The target was a YbjN domain-containing protein from Myxococcota.

Target sequence: MPMRSEKDVEAYLGRLGRRFDTVDVQGAGTSTTFVLRSDKTQAAVAVRVDAPLVVARVDIGEAKSNEPLKLFRLLLEANAGSLIHTSFGLEGDHIVLSAALELENLDFNEFEAVLDEIDLTLAREVPKLRELTQPS

Starting nanobody, numbered sequentially along its chain: QLQLVESGGGLVQPGGSLRLSCAASGFDFVFYTMAWVRQPHGKGLEYIAQILGGSFKIYYSDSVKGRFTISRDNAKNTLYLQMNSLKPEDTAMYYCAKSGQYLGGGPSYKGQGTQVTVSS

The structures and outcomes here are computer predictions, based on how a model rated each interface, and none was measured.

The first mutant carried G100A, and its predicted effect was neutral. The binder's G100 had only grazed the target's D59, I60, G61 and H94, and alanine did much the same, also brushing E62. Nearby contacts shifted: the binder's S99 gained a hydrogen bond to target E62, for example, while its Y102 lost a backbone hydrogen bond with target I60. There seemed to be room for a methyl group but no net benefit, so the starting design remained the template, the best design so far and the base for the next mutant.

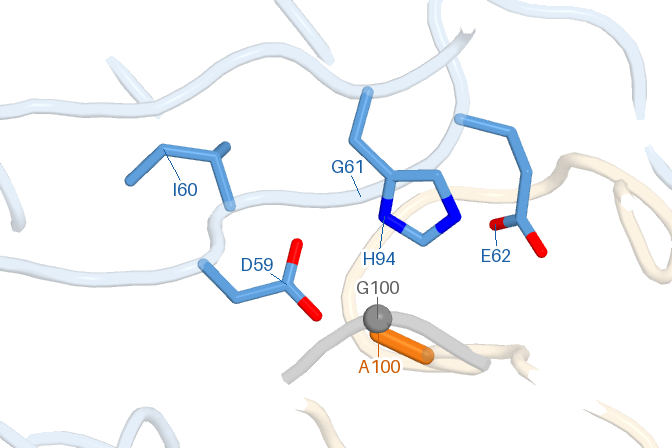
G100A beside target D59, I60, G61, E62 and H94, with the old side chain in gray, the new one in orange and target residues in blue. The close-ups each come from a single predicted structure, whose polar contacts are dashed; the discussion ignores those that don't recur across predictions.

Y102W had a strongly negative predicted effect. The tyrosine had rested against the target's I60 and V126, while its backbone formed hydrogen bonds with target I60 and R130. With tryptophan there, the binder could not be placed reliably. The larger double ring may have been hard to fit without disturbing those backbone bonds.

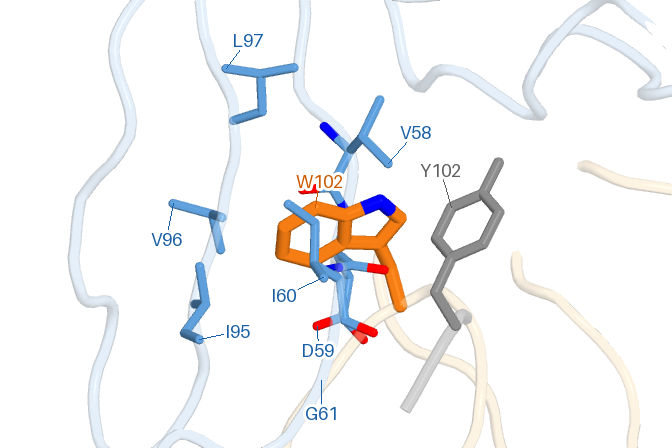
Y102W laid onto the template's pose, with target residues including D59, I60, G61 and V96.

For L103S, the predicted effect was negative. Leucine had nestled among the target's I60, G61, L129, R130 and T133, where a strand lies near a helix. The serine mutant had no dependable pose to inspect, but a short, polar side chain would probably have left much of that surface uncovered.

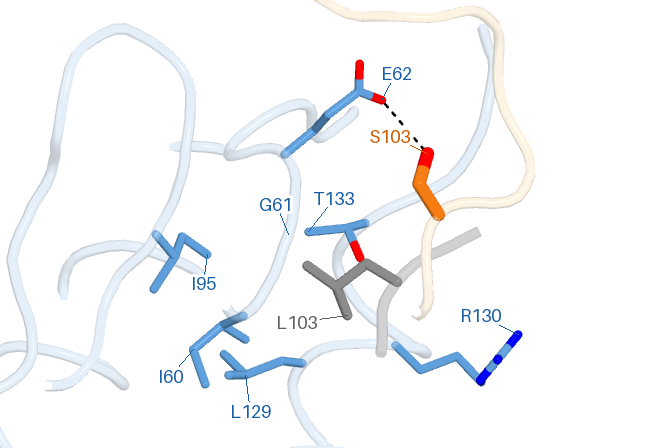
L103S among target I60, G61, L129, R130 and T133.

The next change, Y32L, came out strongly negative in the prediction. In the template, the tyrosine lay against the target's D59 and H94, whereas the mutant's binding position was uncertain. Leucine has neither a flat ring nor a hydroxyl, which suggested that hydrophobic bulk alone was not enough for this polar patch.

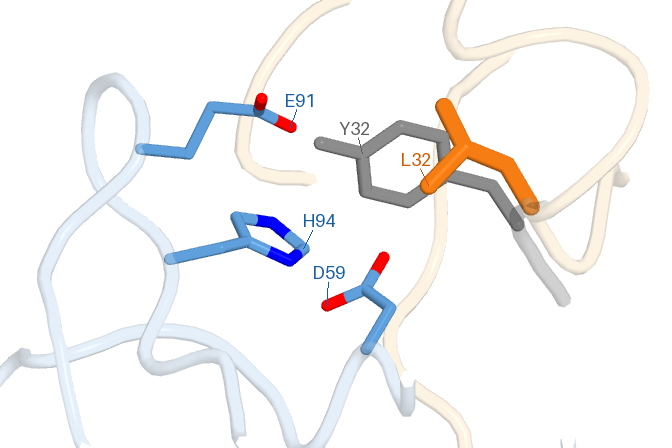
Y32L next to target D59, E91 and H94.

F31Q also had a large negative predicted effect. The phenylalanine had covered R57, V58, D59 and V96 on the target's strands, and no trustworthy complex emerged with glutamine. Even charged residues such as arginine and aspartate offer carbon atoms for a ring to lie on, and a flexible, polar amide was probably a poor substitute for that broad face.

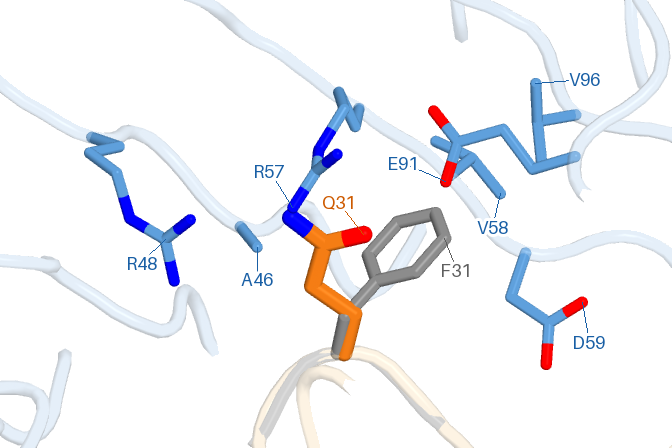
F31Q superimposed on the template's pose, near target R57, V58, D59 and V96.

With Y32H, the predicted effect was strongly negative. It was unclear where this mutant would sit, and so whether any of the tyrosine's contact with target D59 and H94 survived. Histidine kept an aromatic ring, though a smaller and more polar one. Taken with the leucine result, this pointed to a need for tyrosine's reach, its hydroxyl, or both.

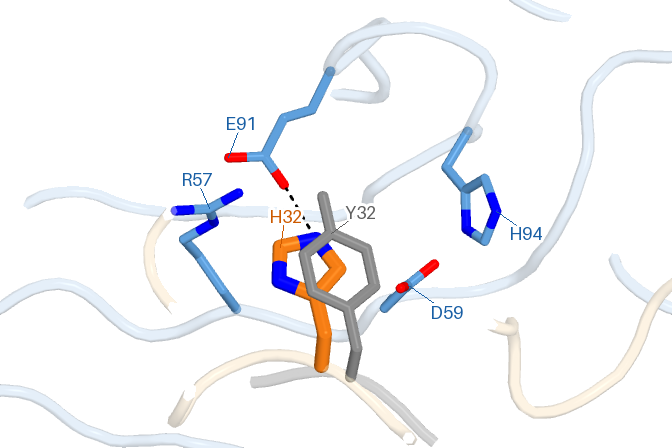
Y32H alongside target R57, D59, E91 and H94.

The prediction for Y102R was negative. No reliable arrangement replaced the one in which tyrosine met the target's I60 and V126. Arginine would have brought a positive charge to those hydrophobic residues, close to the target's own R130. Since tryptophan had fared poorly too, the site appeared to favor tyrosine's particular shape and chemistry over other large side chains.

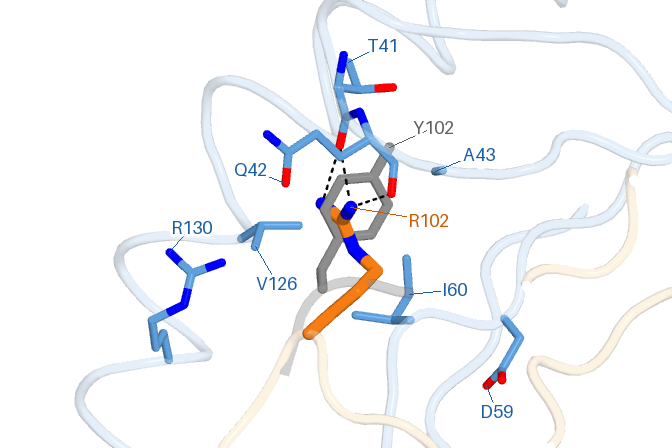
Y102R with target residues including A43, I60, V126 and R130.

D28N produced a large negative predicted effect. The aspartate had formed salt bridges with the target's R48 and R57, and the asparagine mutant could not be positioned with confidence. Asparagine is almost the same size and shape as aspartate but carries no charge, making the lost attraction to those arginines the likeliest explanation.

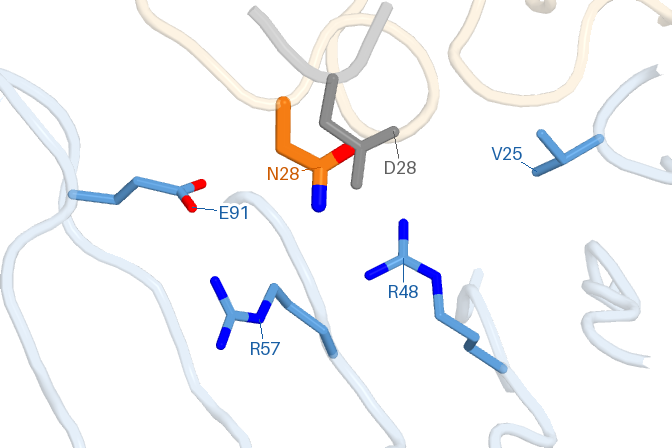
D28N near target V25, R48, R57 and E91.

The predicted effect of Q101E was strongly negative as well. Glutamine had hydrogen-bonded to the backbone of target A44, while its own backbone paired with that of target I60. The glutamate mutant gave no clear binding geometry. Its carboxylate cannot donate a hydrogen bond as an amide can, and it would have put a negative charge near the target's D59. Either could have contributed.

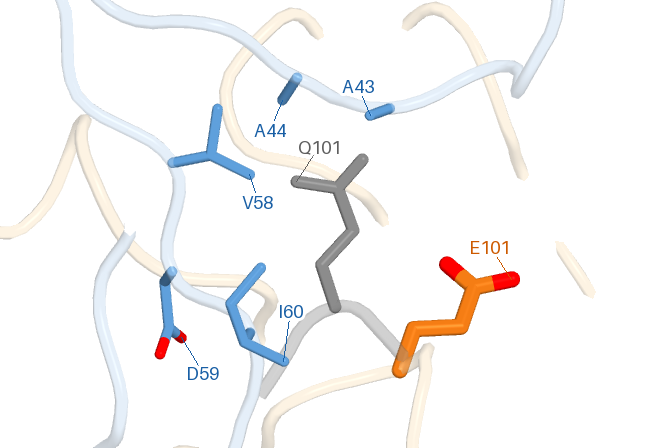
Q101E beside target A43, A44, V58, D59 and I60.

L52D had a positive predicted effect, and this mutant became the template. Leucine had made no consistent contact with the target, whereas aspartate settled against target A44. The binder's F56 also reached A44, and its S108 traded packing on target E62 and a hydrogen bond to target H94 for hydrogen bonds with E62. The aspartate formed no salt bridge, so the benefit may have come from a smaller, more polar residue letting its neighbors sit better.

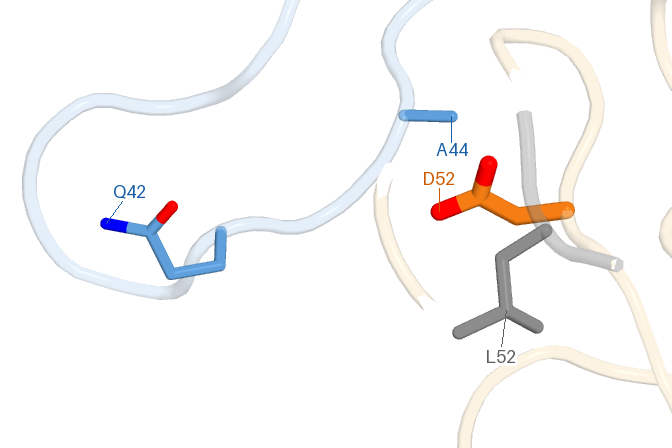
L52D next to target Q42 and A44.

On the new template, F56D was negative in the prediction. Phenylalanine had spread across the target's V35, L36, R37 and A44. Aspartate kept contact with R37 and made a salt bridge to target R19, but gave up the rest, and the binder's D52 also slipped off A44. The new charge pair apparently did not repay the lost hydrophobic packing.

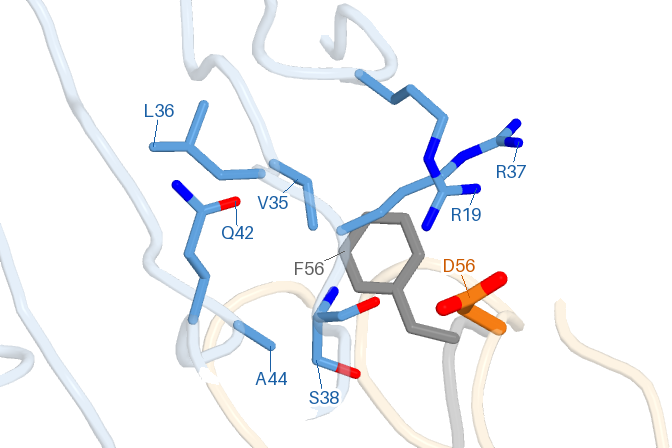
F56D with target residues including R19, V35, L36, R37 and A44.

For F31D, the predicted effect was large and negative. The ring that had lain over target R57, V58, D59 and V96 was gone, and the mutant had no convincing placement. Although aspartate could in principle have paired with R57, it would also have sat near the acidic D59 and offered little to the valines. As with glutamine, losing the nonpolar surface seemed costly.

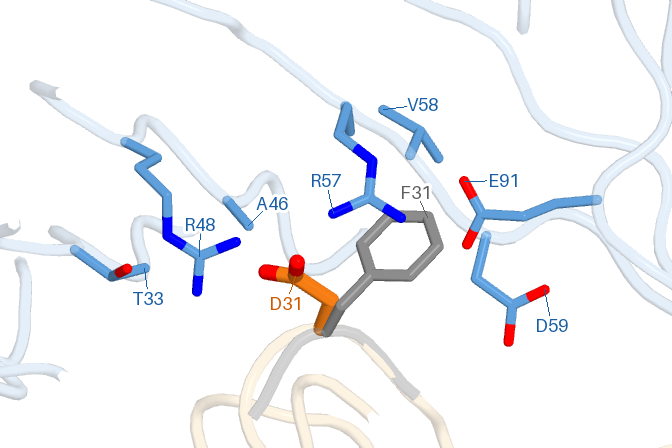
F31D laid onto the template's pose, near target R48, R57, V58 and D59.

G54Y gave a negative predicted effect. Glycine had only skimmed the target's V35 and A44, while tyrosine pressed against target V23 and V35. However, the binder's F56 lost its hold on target V35 and L36, and its D52 lost target A44. The added ring seemed to compete with its neighbors for the same surface, a cost that new contacts elsewhere did not offset.

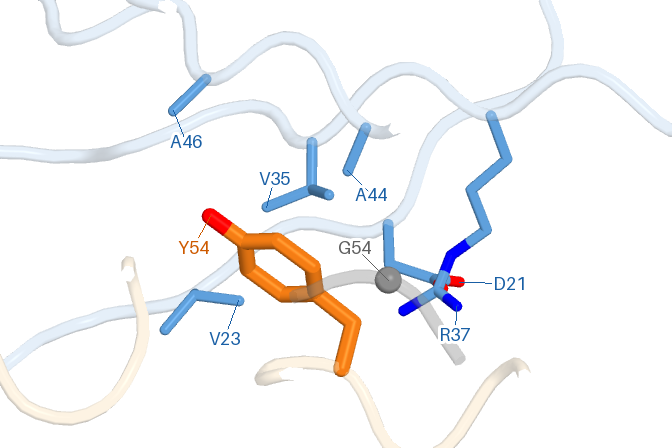
G54Y among target V23, V35, R37 and A44.

One position earlier, G53V was also predicted to have a negative effect. Valine turned the glycine's glancing contact with target V35 into real packing. Meanwhile, the binder's F31 left target V58, D59 and V96 for A46 and R48. A branched side chain here may have nudged the binder enough to draw an important ring out of its seat.

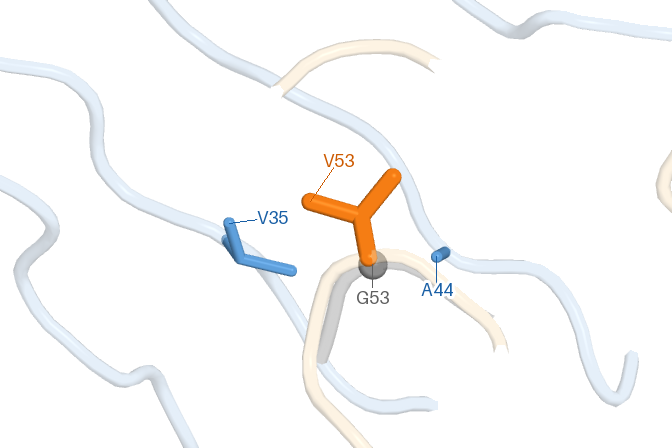
G53V beside target V35 and A44.

The predicted effect of K57F was positive, and the change joined L52D in the template. Lysine had leaned only on the target's Q42, while phenylalanine reached target R37, Q42 and A43. Next door, the binder's F56 gained target F20 and let go of A44, and its Y102 added a hydrogen bond to the backbone of target T41. A broad, rigid ring probably covered this patch better than a flexible lysine, and removing a positive charge near R37 may also have helped.

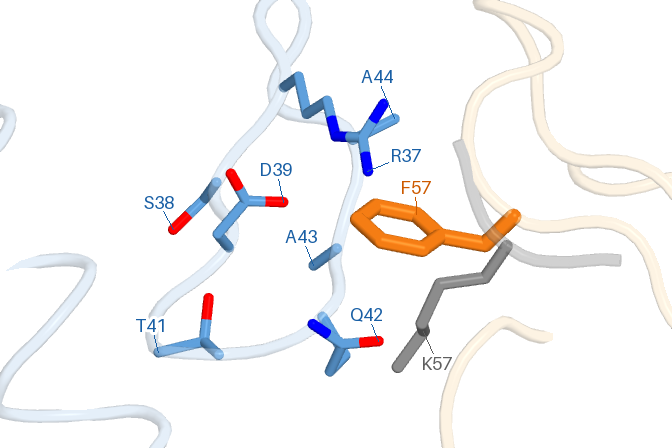
K57F with target residues including R37, T41, Q42 and A43.

F31P came out with a strongly negative predicted effect. Phenylalanine had still occupied its place on target R57, V58, D59 and V96 in the updated template, but the proline mutant's position was unresolved. Proline could hardly have spanned that surface, and its constrained backbone may also have reshaped the binder's loop.

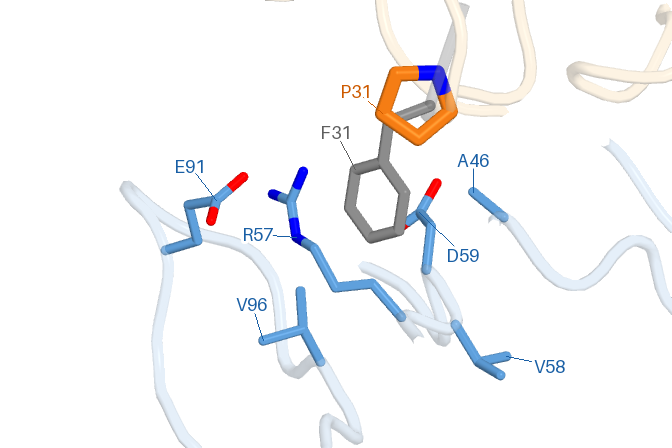
F31P superimposed on the template's pose, with target R57, V58, D59 and V96.

At the same position, F31L had a negative predicted effect. Leucine held on to target R57 but lost V58, D59 and V96. The penalty was milder than those for glutamine, aspartate and proline, suggesting that a sizeable hydrophobic side chain did part of the job, while full coverage took the aromatic ring.

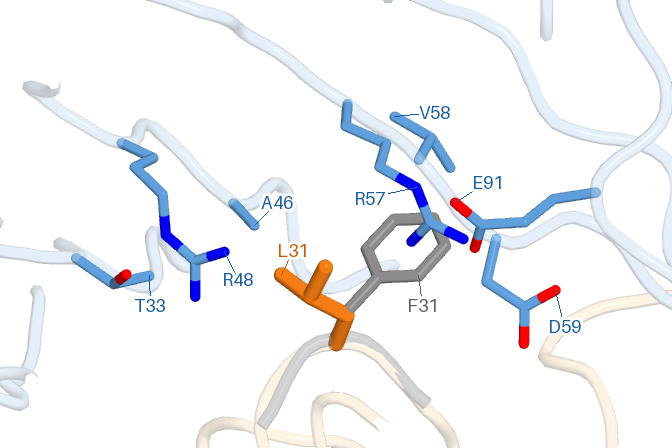
F31L near target A46, R48, R57, V58 and D59.

For F56L, the prediction was negative. Leucine retained the phenylalanine's contacts with target V35, L36 and R37, and its backbone added a hydrogen bond to R37, but it no longer reached target R19 or F20. As with aspartate at this position, the smaller side chain covered less of the target, which plausibly explained the loss.

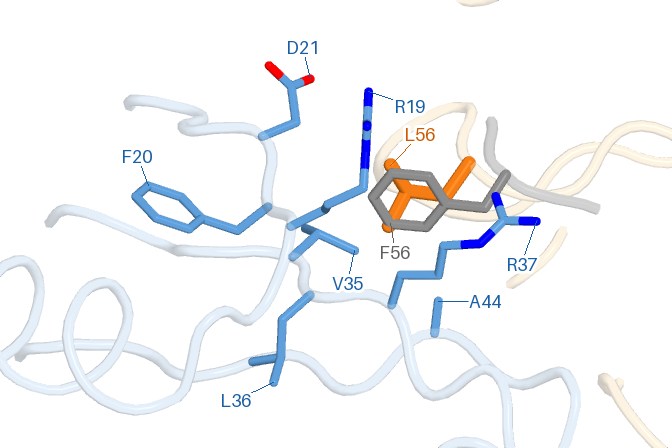
F56L alongside target R19, F20, V35, L36 and R37.

The best design overall carried L52D and K57F. Relative to the start, their combined predicted effect was strongly positive, and the interface was modelled with moderate confidence.

Final sequence: QLQLVESGGGLVQPGGSLRLSCAASGFDFVFYTMAWVRQPHGKGLEYIAQIDGGSFFIYYSDSVKGRFTISRDNAKNTLYLQMNSLKPEDTAMYYCAKSGQYLGGGPSYKGQGTQVTVSS

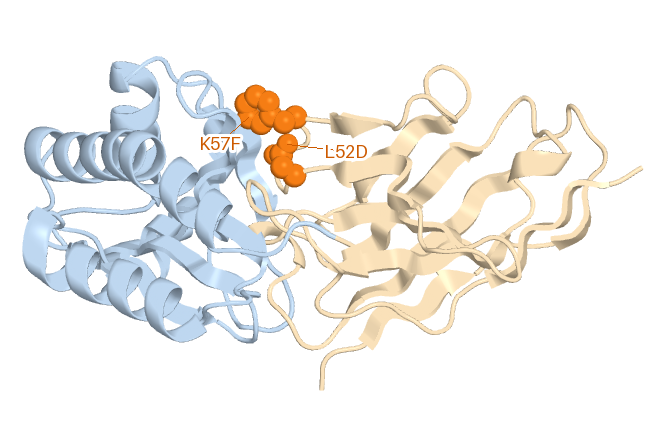
The whole final complex, with the target in pale blue, the binder in pale orange and the side chains changed by L52D and K57F as orange spheres.

Against this target, the predictions favored a binder with well-fitted aromatic rings. The binder's F31 covered the target's strands around R57, V58, D59 and V96, and its Y32 lay on target D59 and H94. Its F56 and F57 spread over the surface around target R37, while its Y102 and the hydrophobic L103 bridged target I60 and the helix bearing V126, L129 and R130. Phenylalanine did better than leucine at 31 and 56, and tyrosine did better than the other rings tried at 32 and 102.

The polar preferences were just as specific. The predictions favored a negative charge at binder position 28, facing target R48 and R57, and a neutral amide at binder position 101 to bond with the target's backbone. At binder position 52, beside target A44, they preferred aspartate to leucine.

The changes to avoid, by these predictions, were shrinking the binder's main packing residues, exchanging them for polar or charged ones, and adding bulk at its G53 or G54, although alanine was tolerated at its G100. A new salt bridge or a new patch of packing did not pay when it displaced contacts that F31 or F56 already made.